# Designing an antibody Fv against a Fusobacterium antitoxin epsilon/PezA domain-containing protein

Target sequence: MDSLYEVSQINEVNREGAAQILAKYRRYKENNNLKDGDNLVLDELENELVILYNSAFHPKTIKEAEKNENQLKLLHKIINKLTERK

Starting heavy (HC) and light (LC) chains, each numbered sequentially: VH: EVQLQQSGAELVKPGASVKLSCTASGFEDDFSATHWVKQRPEQGLEWIGRITLLNGDAKYDPKFQGKATITADTSSNAAYLQLSSLTSEDTAVYFCARPNAPVQYWGQGTLVTVSS VL: DIVLTQSPASLAVSLGQRATISCRASESLEFDGKNYLHWYQQKPGQPPKLLIYRASNLASGIPTRFSGSGSRTDFTLTINPVEADDVATYYCQQVYSPPRAFGGGTKLEIK

In silico complex, binder last:
Amino acid sequence: MDSLYEVSQINEVNREGAAQILAKYRRYKENNNLKDGDNLVLDELENELVILYNSAFHPKTIKEAEKNENQLKLLHKIINKLTERK
Amino acid sequence: EVQLQQSGAELVKPGASVKLSCTASGFEDDFSATHWVKQRPEQGLEWIGRITLLNGDAKYDPKFQGKATITADTSSNAAYLQLSSLTSEDTAVYFCARPNAPVQYWGQGTLVTVSS
Amino acid sequence: DIVLTQSPASLAVSLGQRATISCRASESLEFDGKNYLHWYQQKPGQPPKLLIYRASNLASGIPTRFSGSGSRTDFTLTINPVEADDVATYYCQQVYSPPRAFGGGTKLEIK
Repeated sequence: MDSLYEVSQINEVNREGAAQILAKYRRYKENNNLKDGDNLVLDELENELVILYNSAFHPKTIKEAEKNENQLKLLHKIINKLTERK
Repeated sequence: EVQLQQSGAELVKPGASVKLSCTASGFEDDFSATHWVKQRPEQGLEWIGRITLLNGDAKYDPKFQGKATITADTSSNAAYLQLSSLTSEDTAVYFCARPNAPVQYWGQGTLVTVSS
Repeated sequence: DIVLTQSPASLAVSLGQRATISCRASESLEFDGKNYLHWYQQKPGQPPKLLIYRASNLASGIPTRFSGSGSRTDFTLTINPVEADDVATYYCQQVYSPPRAFGGGTKLEIK
């Protein structure tokens, strides 16, 4: 039962992080006049972020929450790399 | 120019394992995911899972946990699907798919036949 | 897991007429104003082909006689007018929550 509080804290950070990255990605698309379907690679990354955001609403083990955190860091790195390109 | 080439058809016995390949050419990025999809004869599509080539992270439908293992090799620009402990229910065509702007590409499919 | 129910399982449509295919999700596929549902066409002996992305966006190279509509749990693929080249099975797929399940398919034939 101590792990439920700990899992909840990690999940909240993951949900907030996914939301922040999604907002950054959507702002990037808006600034570059990209519509859904214009770049399916970018749209697939958005799908992965939505999946991670929704995963934060399910009860999880600490291991599962840490896996989600690592995946979020990866997607953040990829999104940063893409938004830095000219 | 952009294509996914899948390995050839397999005829295997129950209880064996098989490893299918999906090799990308002409893709401009190295971080997009490769997805695997199963289709049994005259039946619908089932999503097995996906892997990103950047770090080799795989995610699966729980139905395929323990049955399927998805791996990748960045040096050969290939993804692999390994199926273990084969049964007649594993007889199917297996497709790989990968996005590339603005088109989503699919391999031609690999038929796996598990003969009793 | 999210279940997608397609209807009808098959339909026959005259050339030049409208075909309407339904996909219903057991849970909403909407996130932040977008609906995470794709449509695919598959002809016999071929891999699937993406037609519609996120409910209503036409994929590159797909004719405008294909269109998608709907939101949350109820989605529609419309083909108008139907041409001979459209004989295929059509699938919806949700990309909202894993597993990325497909619908059961709808087979379109020319009557």

All structures and binding effects described here come from computational prediction rather than experiment.

## 1. LC positions 36, 57 and 95

The first variant combines LC Tyr36→Trp, Asn57→His and Val95→Tyr, one in each light-chain CDR. It is predicted to weaken binding greatly. Originally, LC Tyr36 hydrogen-bonds to target Arg26 and Glu46 and rests against Asn47 and Val50. (Residues without a chain label or change arrow belong to the target.) The variant yields no reliable complex, so crowding by three larger side chains is only a possible explanation.

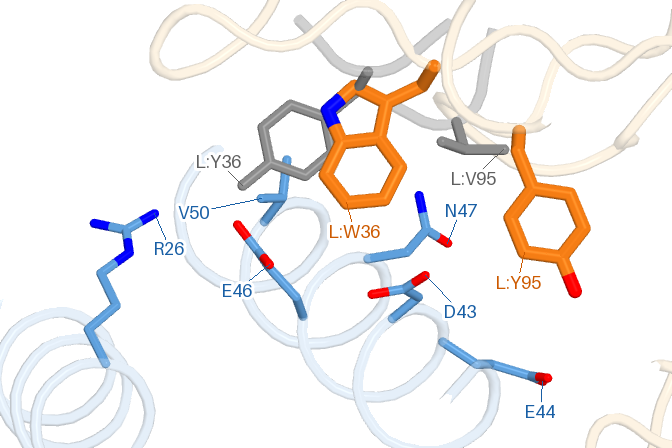
LC Tyr36→Trp and Val95→Tyr near target Arg26, Glu46, Asn47 and Val50, with old side chains gray, new ones orange and target residues blue. These views use one predicted model apiece and draw its polar contacts as dashes; a bond that most other predictions lack is treated as absent in the text.

## 2. HC 31 and LC 54

With HC Phe31→Leu in CDR-H1 and LC Arg54→Gln in CDR-L2, computed binding goes down. The arginine forms salt bridges with Asp36, Asp43 and Glu46, whereas neutral glutamine only grazes Asp36. The leucine keeps Leu82 and gains Lys81 but gives up Val41, Leu45 and Ile78. Either the lost charge pairing or the reduced hydrophobic packing could be responsible.

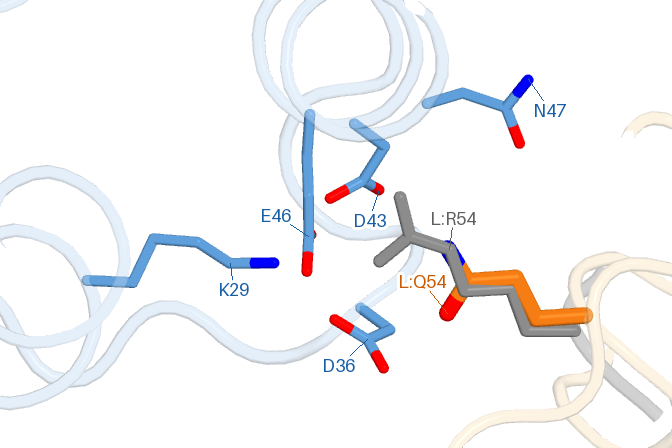
LC Arg54→Gln beside target Asp36, Asp43 and Glu46.

## 3. HC 50 and 100, LC 31

HC Arg50→Gly, HC Asn100→Lys and LC Phe31→Ala together are far inferior by the score. In the incumbent, still the starting design, HC Arg50 in CDR-H2 pairs with Glu48, and LC Phe31 in CDR-L1 lies against Leu22, Val50 and Tyr53. HC Asn100 hardly reaches the target. No dependable pose emerges, plausibly because a salt bridge and an aromatic anchor are removed at once.

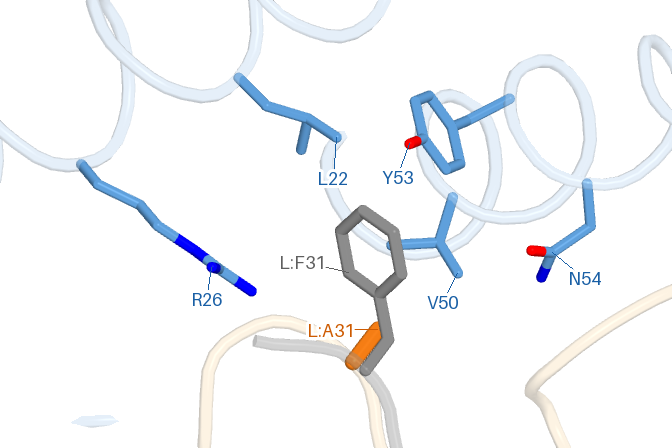
LC Phe31→Ala overlaid on the earlier pose, near target Leu22, Val50 and Tyr53.

## 4. LC positions 31, 34 and 54

For LC Phe31→Tyr, Lys34→Tyr and Arg54→Tyr, predicted affinity decreases sharply. LC Lys34 in CDR-L1 and LC Arg54 both form salt bridges to Asp36 and Glu46, which uncharged tyrosine cannot do. That loss may matter, although the variant's placement is too uncertain to show what the rings do instead.

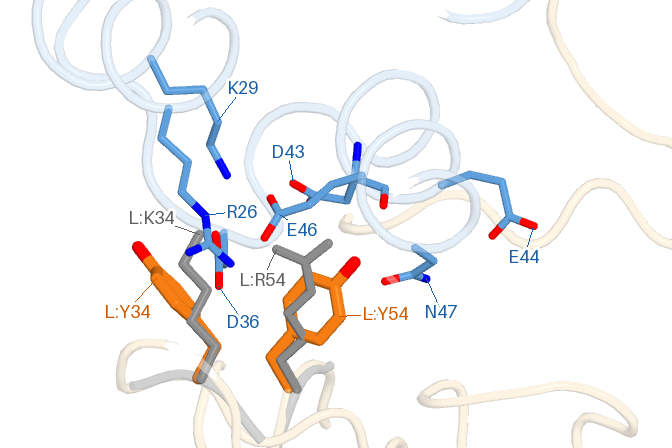
LC Arg54→Tyr and Lys34→Tyr overlaid on the earlier pose, near target Asp36, Asp43 and Glu46.

## 5. HC 101 and LC 98

Pairing HC Ala101→Gly in CDR-H3 with LC Pro98→Tyr in CDR-L3 is predicted to strengthen binding greatly. The alanine touches Asn39; glycine instead makes a backbone-to-backbone hydrogen bond with Leu40, perhaps helped by its flexibility. Tyrosine keeps the proline's contact with Ile51 while also packing against and hydrogen-bonding to Glu48.

Elsewhere, the LC Val95 backbone gains a hydrogen bond to Asn47, and LC Arg54 loses its salt bridge to Asp43. The two changes cannot be credited separately, and both enter the new incumbent.

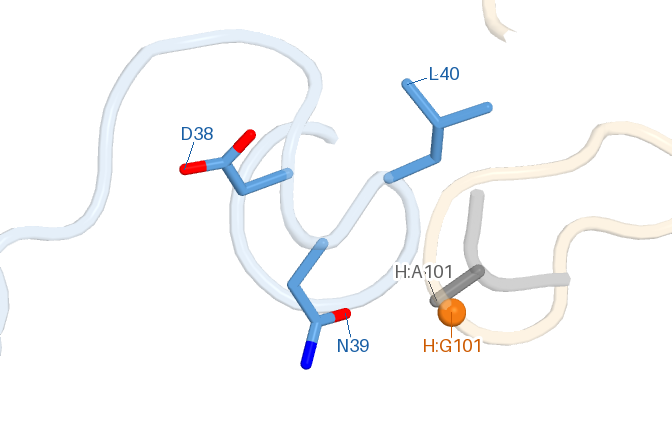
HC Ala101→Gly beside target Asp38, Asn39 and Leu40.

## 6. HC 99 and 103, LC 100

Computed binding goes up with HC Pro99→Val, HC Val103→Arg and LC Arg100→Trp, all in the CDR3 loops. Valine retains the proline's packing on Leu40 and Val41 and adds Glu44, which also gains a hydrogen bond from the HC Ala33 backbone. HC 103 only brushes Leu40, before and after.

The tryptophan gives up a salt bridge to Glu44 and makes little contact itself. A better fit around Glu44 may outweigh that loss. All three changes are carried forward.

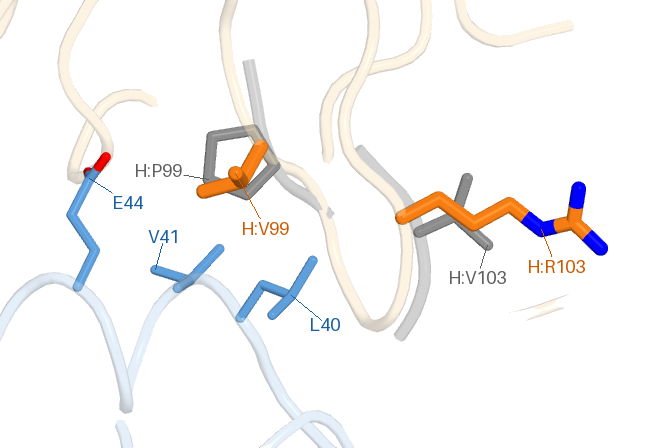
HC Pro99→Val and Val103→Arg near target Leu40, Val41 and Glu44.

## 7. HC positions 29, 57 and 99

The variant with HC Asp29→Leu, Asp57→Thr and Val99→Arg is inferior by the score. The leucine in CDR-H1 now packs against Val41, and the arginine keeps the valine's contacts while hydrogen-bonding to the Leu40 backbone. In CDR-H2, threonine loses only faint contacts with Lys67 and Gln71. These mostly favorable-looking shifts do not explain the decline.

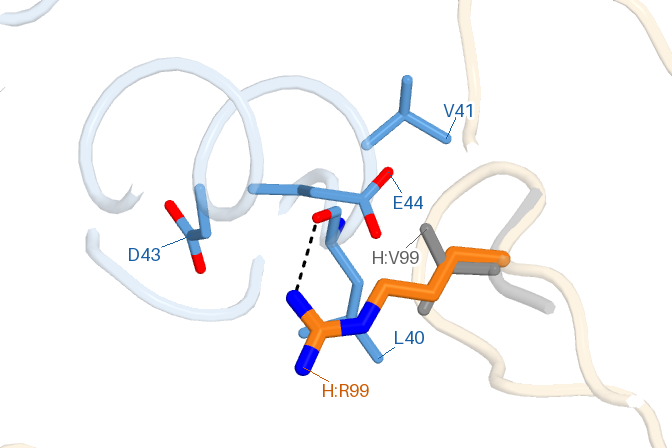
HC Val99→Arg among target Leu40, Val41, Asp43 and Glu44.

## 8. HC 102 and LC 54

HC Pro102→Phe in CDR-H3 with LC Arg54→Glu sends computed binding steeply down. Neither new residue holds a steady contact. The proline is peripheral, but the arginine pairs with Asp36 and Glu46, so reversing its charge probably turns attraction into repulsion. LC Tyr53 also loses its packing on Leu40 and Asp43.

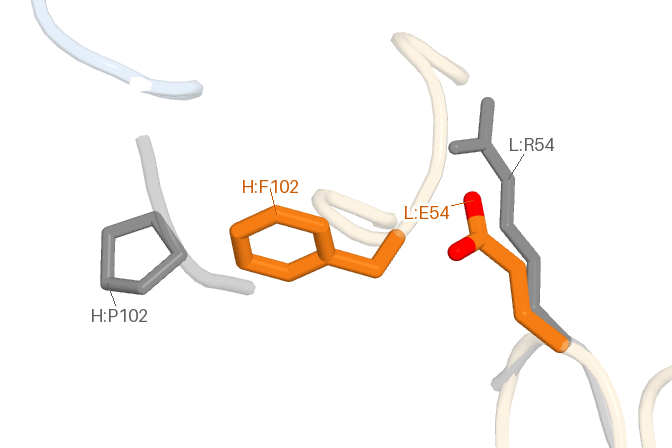
LC Arg54→Glu and HC Pro102→Phe, with the old binder overlaid on the new pose and no target residue close enough to draw.

## 9. HC 104 and LC 53

Predicted affinity decreases markedly with HC Gln104→Trp in CDR-H3 and LC Tyr53→Lys in the framework. The tyrosine covers Asp36, Gly37, Leu40 and Asp43. Lysine loses Asp36 and forms no salt bridge despite the nearby acids, while HC 104 stays marginal. Positive charge here may be poorly placed beside LC Arg54, though the tryptophan could also be responsible.

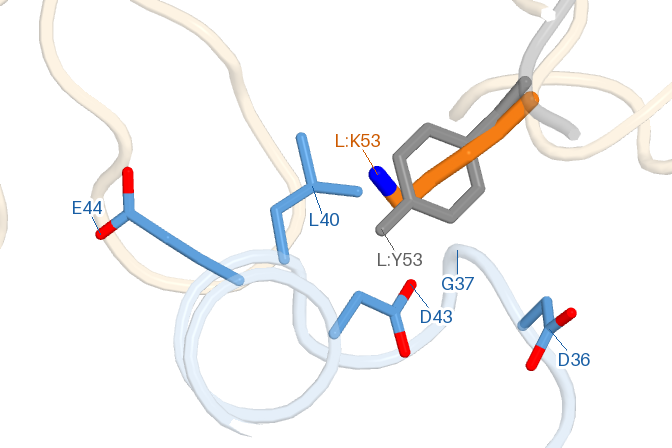
LC Tyr53→Lys near target Asp36, Gly37, Leu40 and Asp43.

## 10. HC positions 99, 100 and 103

Three CDR-H3 changes, HC Val99→Leu, Asn100→Tyr and Arg103→Val, are predicted to weaken binding. Leucine meets the same Leu40, Val41 and Glu44 as valine, and the other two positions remain at the fringe. LC Tyr36 loses its contact with Val50, but otherwise the contacts offer little explanation. Both longer replacements at HC 99 have now appeared in inferior variants, hinting that a compact residue fits better.

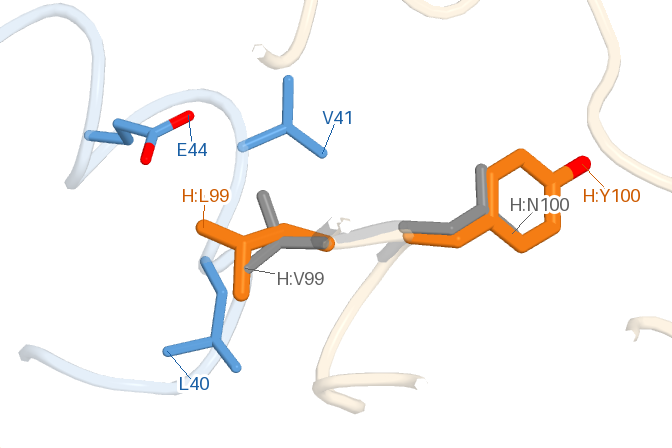
HC Val99→Leu and Asn100→Tyr near target Leu40, Val41 and Glu44.

## 11. HC 55 and LC 95

Combining HC Asn55→Phe in CDR-H2 with LC Val95→Ser gives a variant far inferior by the score. Where asparagine touches only Leu74, phenylalanine also reaches Glu48, Gln71 and Leu75. However, the binder shifts: HC Phe31 leaves Ile78 and Leu82, HC Val99 leaves Leu40, and the LC 95 hydrogen bond to Asn47 disappears. The local gain seems to come at the expense of the overall fit.

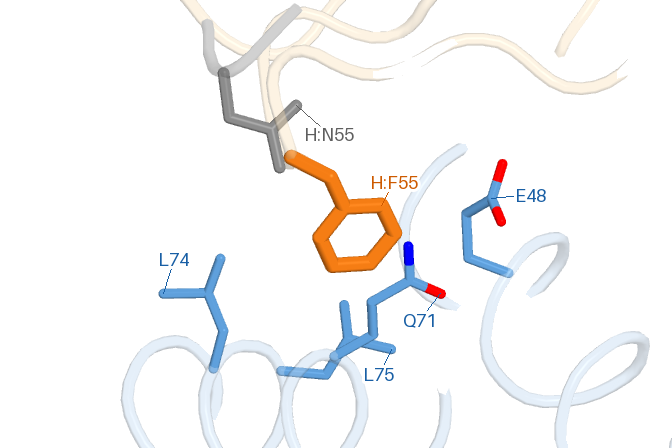
HC Asn55→Phe near target Glu48, Gln71, Leu74 and Leu75, with the old binder overlaid on the new pose.

## 12. LC positions 36 and 53

Under LC Tyr36→Leu and Tyr53→Phe, predicted affinity decreases. Leucine keeps Asn47 but no longer reaches Val50, and phenylalanine keeps Asp36, Gly37 and Leu40 but loses Asp43. The LC Val95 hydrogen bond to Asn47 gives way to one from LC Arg54. Thinner packing along this target helix is a plausible cause.

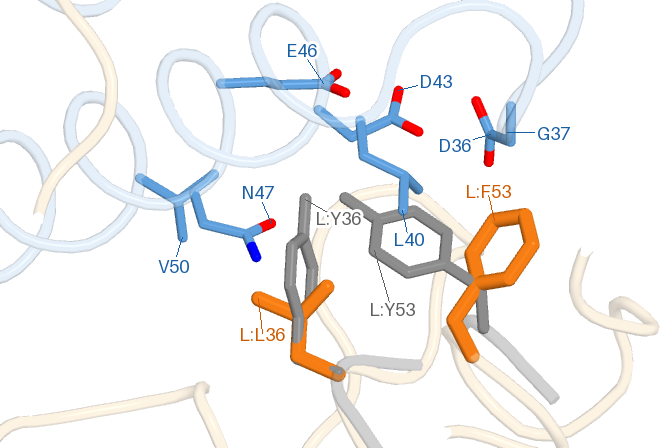
LC Tyr53→Phe and Tyr36→Leu near target Leu40, Asp43, Asn47 and Val50.

## 13. LC positions 36 and 98

LC Tyr36→Phe and Tyr98→Phe each remove a hydroxyl, and computed binding goes down. LC 36 still packs on Asn47 and Val50. LC 98 keeps Ile51 but loses both its hydrogen bond and its packing with Glu48, making it the likelier cause. Backbone hydrogen bonds from HC Ala33 and LC Val95 also vanish.

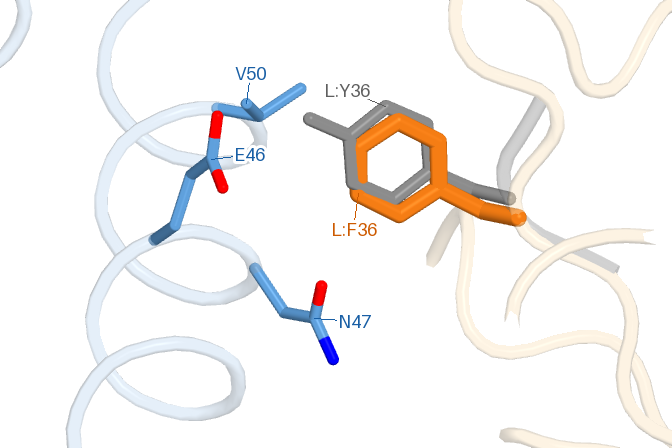
LC Tyr36→Phe beside target Glu46, Asn47 and Val50.

## 14. HC 103, LC 32 and 98

Together, HC Arg103→Gly, LC Asp32→Asn and LC Tyr98→Glu are predicted to weaken binding severely. In CDR-L1, asparagine trades the aspartate's salt bridge with Arg26 for a backbone hydrogen bond. Glutamate still touches Ile51 but puts a negative charge beside Glu48, where tyrosine offers a hydrogen bond. HC 103 remains peripheral, so the two electrostatic penalties are the more evident explanation.

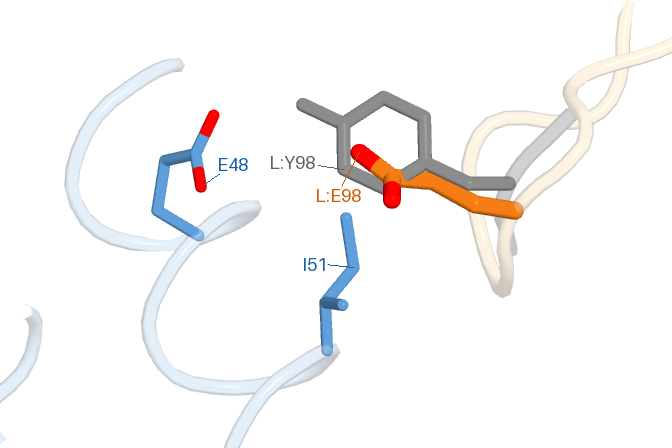
LC Tyr98→Glu beside target Glu48 and Ile51.

## 15. HC 54 and LC 53

With HC Leu54→Ile in CDR-H2 and LC Tyr53→Leu, predicted affinity is essentially unchanged, and the incumbent stays. HC 54 moves its contact from Ile78 to Leu74. LC 53 loses Leu40 and Asp43, while LC Arg54 regains its salt bridge to Asp43 and a hydrogen bond to Asn47, perhaps compensating. An aromatic ring at LC 53 thus appears dispensable, which points toward LC Tyr36→Leu as the larger cost in variant 12.

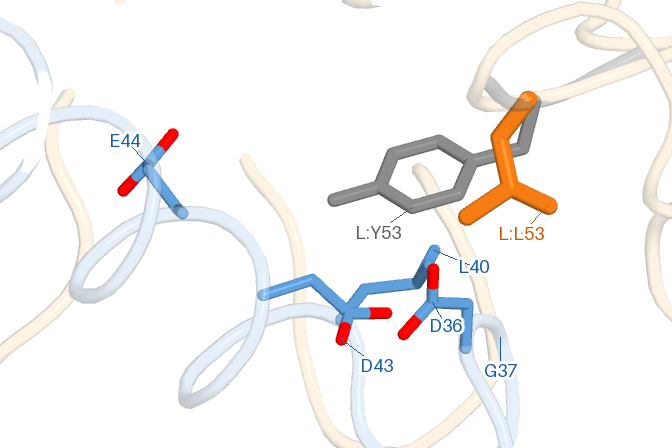
LC Tyr53→Leu near target Asp36, Gly37, Leu40 and Asp43.

## 16. HC 54, LC 34 and 36

HC Leu54→Tyr, LC Lys34→Leu and LC Tyr36→Leu bring a large drop in computed binding. They put a bulkier residue at the Ile78 contact, remove a charge paired with Asp36, and shorten the side chain facing Asn47 and Val50. Any of these could contribute, but no credible complex is obtained to distinguish them.

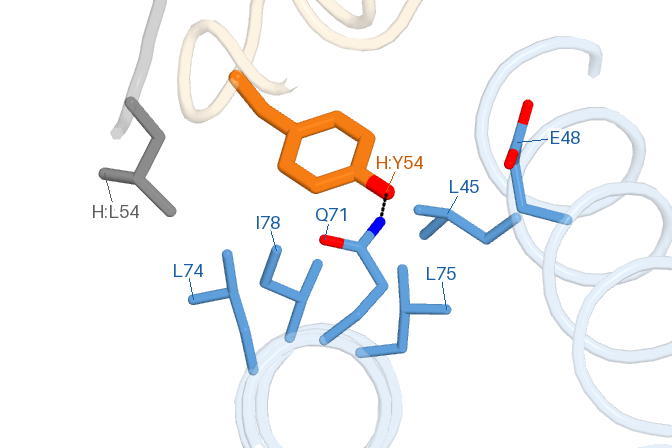
HC Leu54→Tyr near target Leu45, Leu74, Leu75 and Ile78.

## 17. LC positions 31, 54 and 57

For LC Phe31→Asn, Arg54→Leu and Asn57→Ser, predicted affinity decreases greatly. At LC 31, asparagine hydrogen-bonds to Asn47 and keeps Val50 but abandons Leu22, Tyr53 and Asn54. Leucine touches Asp36 and Leu40 without replacing the arginine's salt bridges, and serine loses a faint contact with Asp36. The binder shifts, bringing LC Asp32 near the like-charged Glu46, probably because two anchors are lost together.

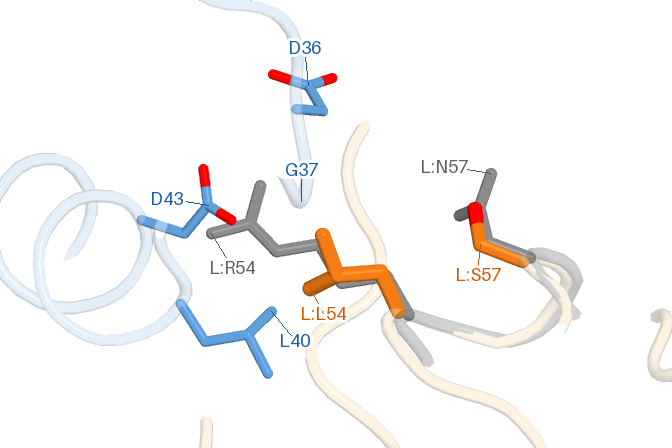
LC Arg54→Leu and Asn57→Ser near target Asp36, Leu40 and Asp43, with the old binder overlaid on the new pose.

## The resulting design

The best design is variant 6, which carries HC Pro99→Val, Ala101→Gly and Val103→Arg with LC Pro98→Tyr and Arg100→Trp. It is far superior to the start by the score, and its interface is predicted with moderate confidence.

Final sequences: VH: EVQLQQSGAELVKPGASVKLSCTASGFEDDFSATHWVKQRPEQGLEWIGRITLLNGDAKYDPKFQGKATITADTSSNAAYLQLSSLTSEDTAVYFCARVNGPRQYWGQGTLVTVSS VL: DIVLTQSPASLAVSLGQRATISCRASESLEFDGKNYLHWYQQKPGQPPKLLIYRASNLASGIPTRFSGSGSRTDFTLTINPVEADDVATYYCQQVYSYPWAFGGGTKLEIK

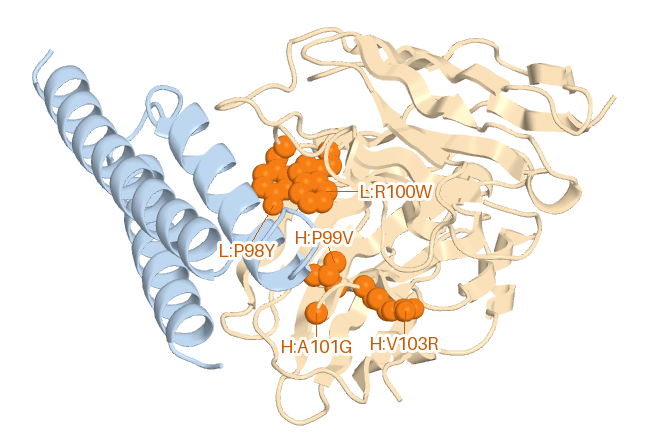
The whole final complex, with the target pale blue, the binder pale orange and side chains that differ from the start as orange spheres.

## What the target wants

Because every variant combines changes, preferences at single positions are inferences. The predictions favor matched charges: arginine at LC 54 and lysine at LC 34 for the acidic patch around Asp36 and Glu46, arginine at HC 50 for Glu48, and aspartate at LC 32 for Arg26.

They also favor aromatic packing, with phenylalanine at LC 31 against Leu22, Val50 and Tyr53, phenylalanine at HC 31 against Ile78 and Leu82, and tyrosine at LC 36 against Asn47 and Val50. Tyrosine suits LC 98, where its ring meets Ile51 and its hydroxyl can bond to Glu48. Near Leu40, Val41 and Glu44, CDR-H3 does best with compact valine at HC 99 and glycine at HC 101. Leucine at LC 53 and isoleucine at HC 54 are tolerated together.

The predictions argue against removing or reversing the paired charges, placing an acid beside Glu48, shrinking the aromatic anchors, and adding bulk that gains local contacts while displacing the rest of the binder.